Substitutions in a minibinder against a Flavobacterium DUF695 protein

The target is a DUF695 domain-containing protein from Flavobacterium.

Target sequence: MKNNANHFWDWFINHKNKFKNLKDLNPKEQTYYLFWLDWHLQFYFRGMEYTLIFPKFKNQKVQLIITASGNKELLQKAIDLEKTAPKLRDWKFTAVIKPQQYIDDIKIAVEKP

Starting minibinder: MPSLEEFREIVEEVFDENEDLLDPYSPEDIEVMRRALLGPASAYAYMPRREKRLFEEIREAVFERLIERGFL

The predicted pose of the binder on its target:
């Protein structure tokens, strides 16, 4: 449990700059990093989903939203992952409960001014 | 992490090493497991419960192989 969360964060930290600059990567590299993000989240706990939110302005934080759909165990696992998240200058990490239909279709979003 | 082609090769190695566990399953069922390892989590949702337990065991073996190879 804590060990599995730590494995996820150790992996994520090693690649955080790629995720921060994901929009600047070519489509093949984007696919590669999104595959591994999904893979490591599923390994942490099956059914875990995410959304990356990129700020409009470069000096603002990129947000990784970790989403749990509708069941108590999945919600608790998302909260546990958020609680163990590292404090990183360029990143904001948030666990949310999503309505099942609302977030499934959005993996990458950009904040509007 | 490995290239996606290297990862596919690792997955095949793990399947080969666990042929005895896979023997009761049809080639179609095994392909569903392979796709779930190499693709999105939605493929996992369509597995029978028995296959899900085996799938998780195979996935753990893949994770251990990634550590062994120095990717994690």
């Amino acid at each position: 449990m804590k060990n599995n969360a730590n494995h996820f964060w150790d992996w994520f930290i090693n690649h955080k700059n790629k995720f921060k600059n994901l929009k600047d990567l070519n489509p093949k590299e984007q696919t590669y990093y999104l595959f591994w993000l999904d893979w490591h989240l599923q390994f942490y706990f099956r059914g875990m989903e995410y959304t990356l939110i990129f700020p409009k302005f470069k000096n603002q934080k990129v947000q990784l939203i970790i989403t749990a759909s509708g069941n108590k165990e999945l919600l608790q696992k998302a909260i546990d992952l958020e609680k163990t998240a590292p404090k990183l200058r360029d990143w904001k990490f948030t666990a949310v409960i999503k309505p099942q239909q609302y977030i499934d279709d959005i993996k990458i979003a950009v904040e509007k001014p | 992490m490995p290239s996606l082609e290297e990862f596919r090769e690792i997955v095949e190695e793990v399947f080969d090493e666990n042929e005895d566990l896979l023997d009761p399953y049809s080639p179609e069922d095994i392909e569903v497991m392979r796709r779930a390892l190499l693709g999105p989590a939605s493929a996992y949702a369509y597995m029978p419960r028995r296959e899900k337990r085996l799938f998780e065991e195979i996935r753990e073996a893949v994770f251990e192989r990634l550590i062994e190879r120095g990717f994690l």

All structures and binding effects described here were predicted computationally, and none was measured.

1. A41S/R59F/L72V made the modelled interaction stronger, so this design replaced the start as the reference, the best design so far. R59, in binder helix 4, had hydrogen-bonded to the target's Q42 backbone and touched F43. Phenylalanine traded that bond for broader contact with target W39, Q42, F43 and R46, plausibly suiting this aromatic patch. In the binder's loops, S41 kept alanine's contact with target Q42, and position 72 stayed peripheral. No substitution was tested alone.

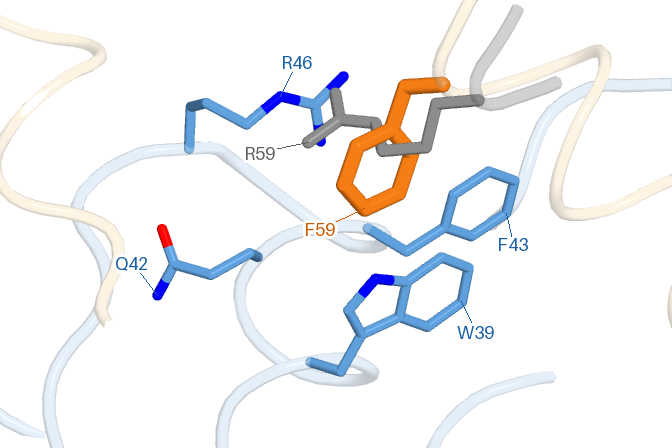
R59F beside target W39, Q42, F43 and R46, with the old side chain gray, the new one orange and target residues blue. Each close-up shows one of several predicted models, with close polar atoms joined by dashes; some don't hold up in repeat predictions, and the text doesn't count them.

2. F7R was predicted to be severely damaging. F7, in binder helix 1, had rested against target F35, W36 and W39, and the arginine variant could not be placed reliably. Putting a charge among those rings probably cost an important hydrophobic anchor.

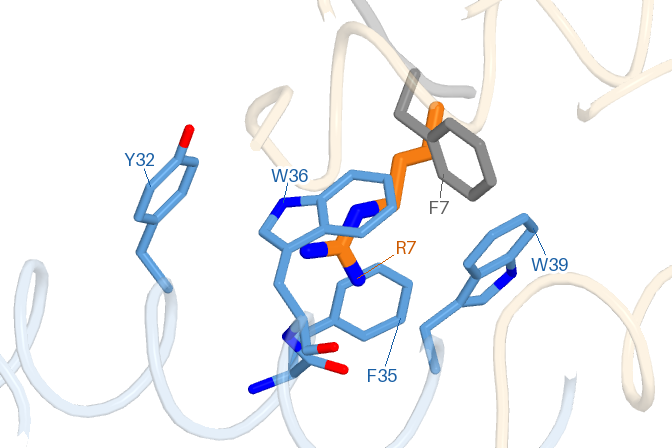
F7R overlaid on the earlier design's pose, with target Y32, F35, W36 and W39.

3. With Y44->W, predicted binding was weaker. Both rings, in binder helix 3, lay against target R46, so the contacts did not explain the difference.

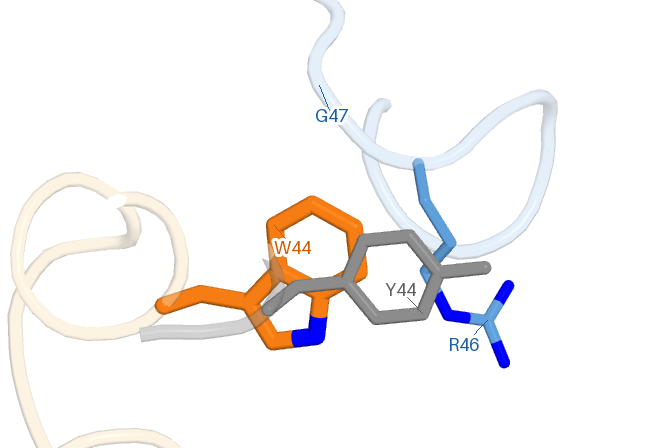
Y44->W near target R46 and G47.

4. M1K/P40I gave a poorer predicted binder. Binder M1 had contacted target W36 and H40 and made a backbone hydrogen bond to Y32, while the loop residue P40 only grazed target D38. The variant's binding position was uncertain, leaving it open whether the added charge or the altered loop was responsible.

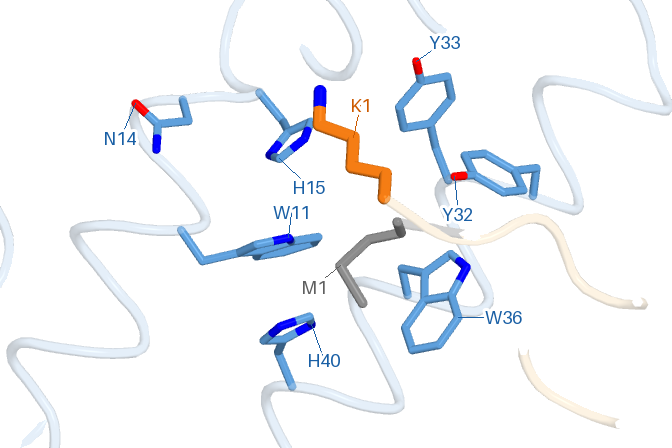
M1K superimposed on the earlier pose, with target residues including W11, Y32, W36 and H40.

5. F7Y/E56N was predicted to be advantageous and became the reference. Y7 preserved the ring contacts with target F35, W36 and W39 and added a hydrogen bond to W39. In helix 4, N56 replaced glutamate's salt bridge to target R46 with a hydrogen bond. Tyrosine's ability to add a polar contact while staying aromatic may have helped, but the gain belonged to the pair.

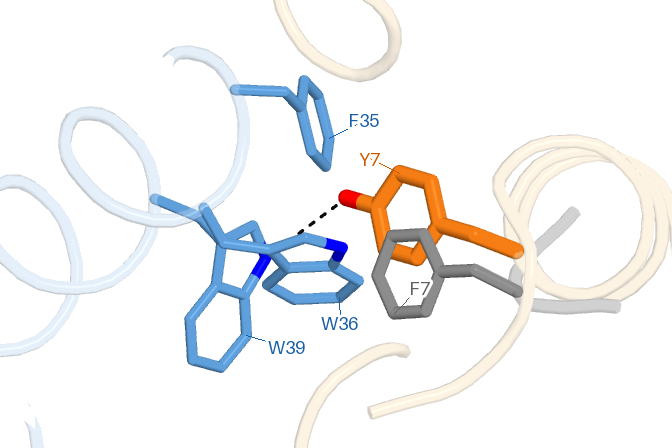
F7Y among target F35, W36 and W39.

6. F59->I was predicted to be tolerated, with binding about level, and the reference kept F59. Isoleucine still reached target W39 and F43 but lost Q42 and R46, while binder E60 picked up contact with F43. Hydrophobic cover of W39 and F43 therefore seemed to matter more than having a ring here.

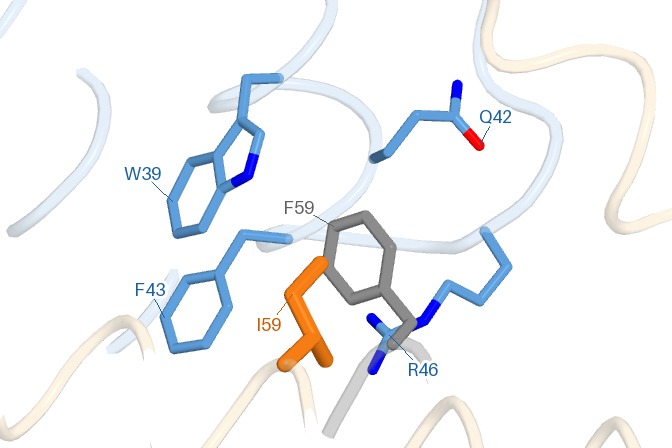
F59->I with target W39, Q42, F43 and R46.

7. Predicted binding was much weaker with L38P/F59A/E60I, and no dependable binding arrangement emerged. The reference's F59 had covered the target patch around W39 and F43, its E60 formed a salt bridge with target R46, and its L38 merely brushed target F35. Alanine removed bulk, isoleucine removed the charge, and proline could have disrupted binder helix 2. Any of these might have contributed.

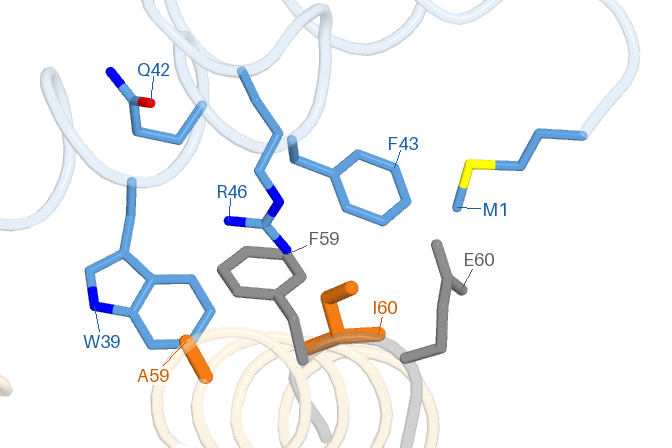
F59A/E60I near target W39, Q42, F43 and R46.

8. L37T/L38I/E60R weakened the modelled interaction sharply. The two helix 2 leucines had only skimmed target F35, and their replacements added nothing there. R60 lost the salt bridge to target R46 and found no stable partner, while binder S41 lost its backbone hydrogen bond to target D38. Charge reversal beside R46 was a likely cause, though changes to the binder's own packing could not be excluded.

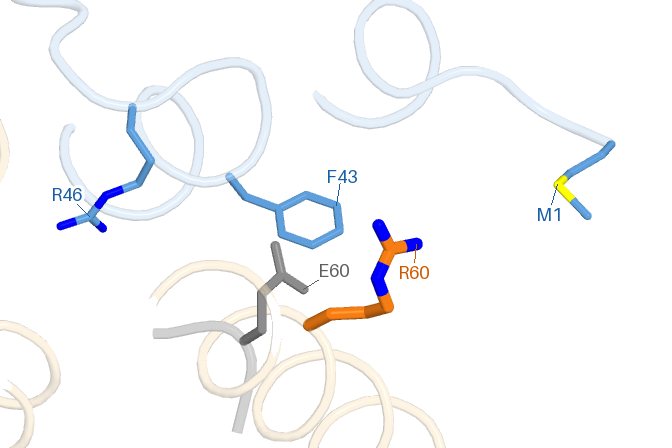
E60R with target M1, F43 and R46.

9. F59Y/F63H was a poorer predicted binder than the reference. Y59 retained phenylalanine's contacts and added a hydrogen bond to the target's W39 backbone. H63, also in helix 4, still touched target W39 and F43. The contacts offered no clear reason for the decline, although both substitutions brought polar groups onto a hydrophobic surface, where shedding water can be costly.

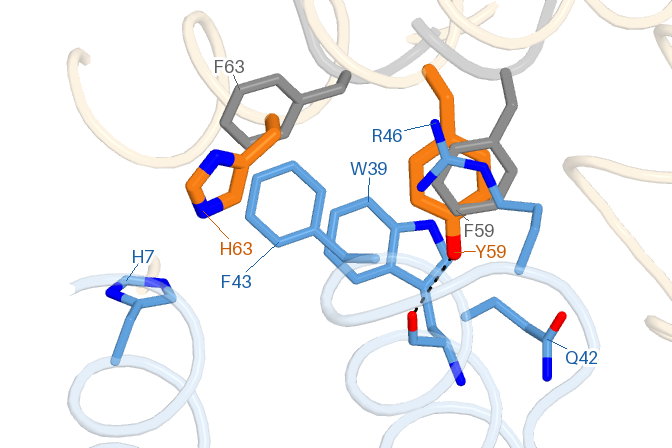
F59Y/F63H beside target W39, Q42, F43 and R46.

10. V72->L strengthened the modelled interaction and was carried forward, restoring the starting residue at the binder's C-terminus. Valine had made no lasting target contact, whereas leucine settled against target W39, probably thanks to its longer reach. This suggested that design 1 had improved despite its valine.

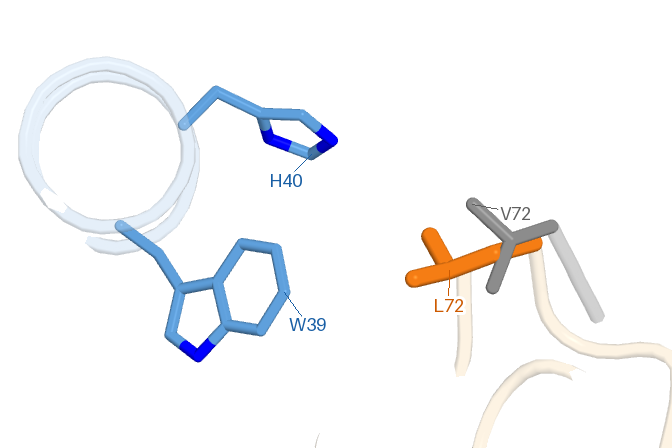
V72->L near target W39 and H40.

11. F59M/E60R was predicted to be highly damaging. M59 held on to target W39, Q42 and F43 but lost R46. R60 gave up the salt bridge to R46 and only grazed F43, and binder L72 slipped off target W39. Since isoleucine had been tolerated at 59 without reaching R46, the charge reversal shared with design 8 was the likelier culprit.

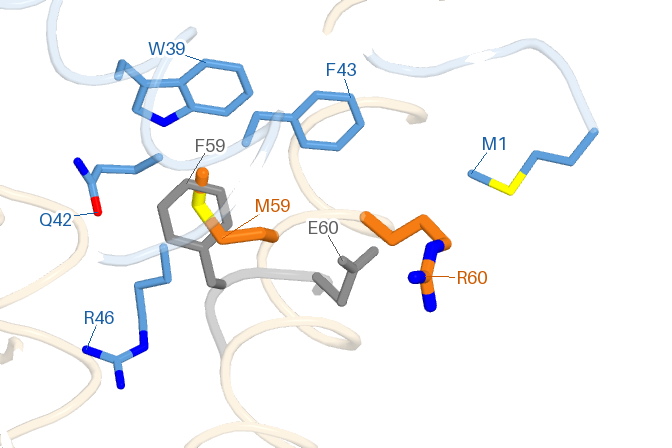
F59M/E60R with target W39, Q42, F43 and R46.

12. L4I/F63D made a far poorer predicted binder. In helix 1, I4 kept leucine's contacts with target Y32 and F35. F63 had lain against the target's M1, W39 and F43, but aspartate reached only F43. A short, charged side chain on this nonpolar patch probably accounted for much of the loss, though it was not tested separately.

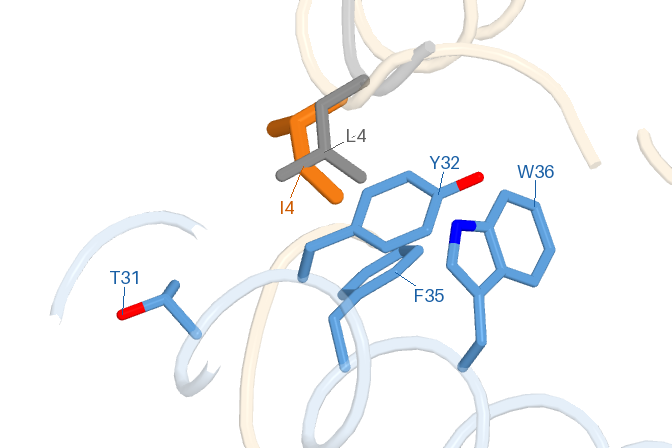
L4I beside target T31, Y32, F35 and W36.

13. With M1H/F55D/F63L, predicted binding became much weaker. Binder M1 had nestled among target W11, H15, Y32, Y33 and W36, F63 had covered the W39 and F43 patch, and F55 in helix 4 had made only glancing contact with target R46. The variant had no trustworthy placement, so the effects of altering two hydrophobic contacts and adding an acid could not be separated.

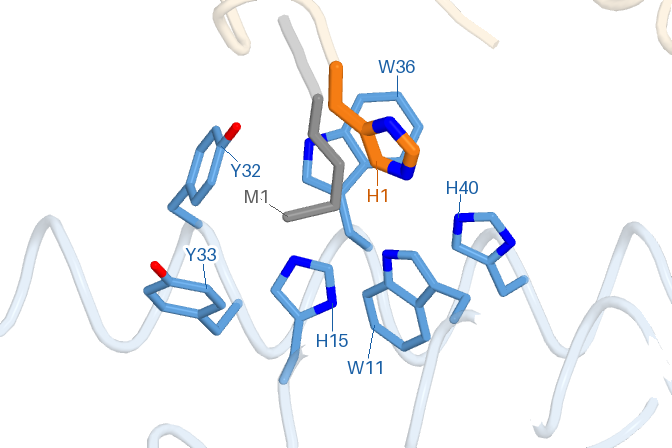
M1H among target W11, H15, Y32, Y33, W36 and H40.

14. L38->Y left the modelled interaction essentially unchanged and was not kept. Like leucine, tyrosine only brushed target F35, so a larger ring at this edge of binder helix 2 brought no evident benefit.

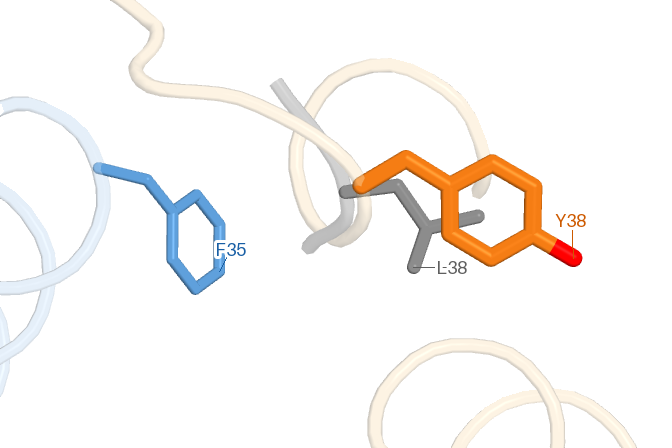
L38->Y next to target F35.

15. Y7F/E60G caused a large drop in predicted binding. F7 kept the contacts with target F35, W36 and W39 but lacked tyrosine's hydrogen bond. G60 lost the salt bridge to target R46, and glycine may also have loosened helix 4. The drop came without any positive charge at 60, hinting that glutamate itself was useful, although the lost bond at 7 could have contributed.

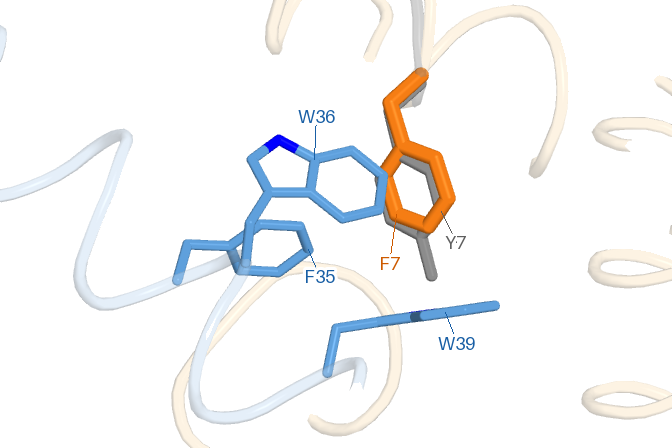
Y7F against target F35, W36 and W39.

16. M1->Y was predicted to be damaging. Tyrosine formed hydrogen bonds with target W11 and H40 and still touched W11 and W36, but it lost H15, Y33 and Y32, including the backbone hydrogen bond to Y32. Flexible methionine apparently fitted this aromatic cluster better, and the new polar contacts did not compensate.

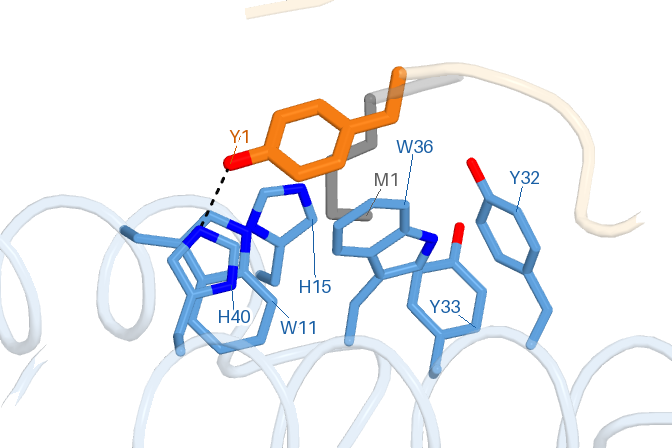
M1->Y with target W11, H15, Y32, Y33, W36 and H40.

17. Predicted binding stayed about the same with S41->N, and serine was retained. S41 had hydrogen-bonded to target D38 and Q42, whereas asparagine only skimmed D38. The contacts did not explain this tolerance, but those bonds seemed to add little overall.

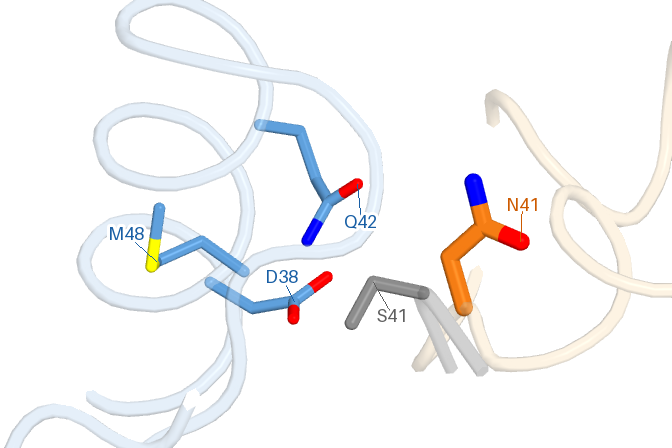
S41->N near target D38, Q42 and M48.

18. L21E/A45R/F55Y produced a better predicted binder, which became the reference. In helix 3, where alanine had made no lasting contact, R45 formed a salt bridge with target E49, and the neighboring binder Y44 gained contact with target G47. Y55 turned a marginal approach to target R46 into a hydrogen bond with Q42. Position 21, in helix 1, remained off the interface. Both new polar contacts were plausible contributors, but neither was isolated.

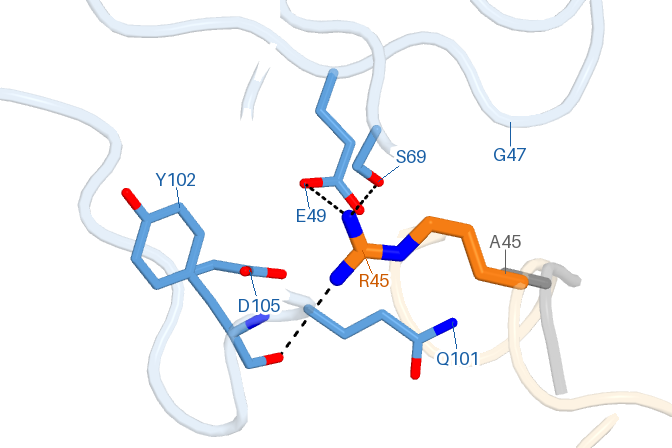
A45R with target residues including G47, E49, S69 and D105.

19. The modelled interaction got weaker with L22I/G39Y/R50K. Binder positions 22 and 50 had no stable target contact before or after, and binder Y39, like glycine, only grazed target F35. Binder P40 gained contact with target F35 and D38, but the hydrogen bonds from binder S41's backbone to D38 and from Y55 to Q42 disappeared. Replacing the flexible glycine may have reshaped the loop, although the other substitutions could have mattered too.

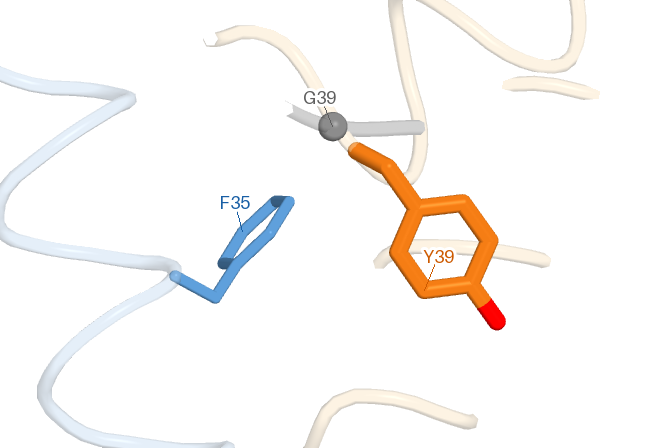
G39Y beside target F35.

Design 18 was the best overall, with a confidently modelled interface and much stronger predicted binding than the start. It carried F7Y/L21E/A41S/A45R/F55Y/E56N/R59F, with the original L72 restored.

Final sequence: MPSLEEYREIVEEVFDENEDELDPYSPEDIEVMRRALLGPSSAYRYMPRREKRLYNEIFEAVFERLIERGFL

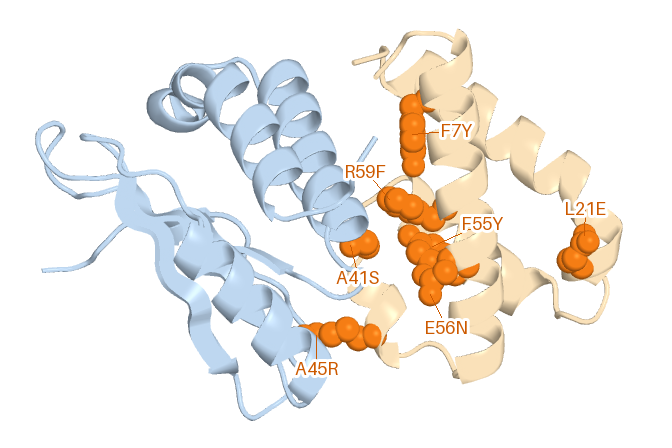
The final complex, with the target pale blue, the binder pale orange and side chains that differ from the start shown as orange spheres.

The predictions favored a binder that covered the target's aromatic surface with hydrophobic side chains. Around target W11, Y32, F35 and W36, that meant methionine at binder position 1, leucine or a similar residue at 4, and an aromatic ring at 7, where tyrosine also hydrogen-bonded to W39. Over target W39 and F43, they favored phenylalanine or isoleucine at 59 and phenylalanine at 63, with L66 and L72 adding further cover of W39.

Around that surface, the favored design supplied polar partners: E60 and N56 for target R46, R45 for target E49, and Y55 for target Q42. The evidence for these came from combined substitutions, but every design that replaced E60 was predicted to bind much more weakly. Binder Y38 and N41 were each tolerated.

The predictions argued against arginine at 7, tyrosine at 1, tryptophan at 44 and valine at 72, each compared on its own. Less directly, they disfavored polar or charged replacements at 63 and loss of the acid at 60. An extra hydrogen bond was no guarantee of stronger predicted binding, especially when it came at the expense of existing hydrophobic contacts.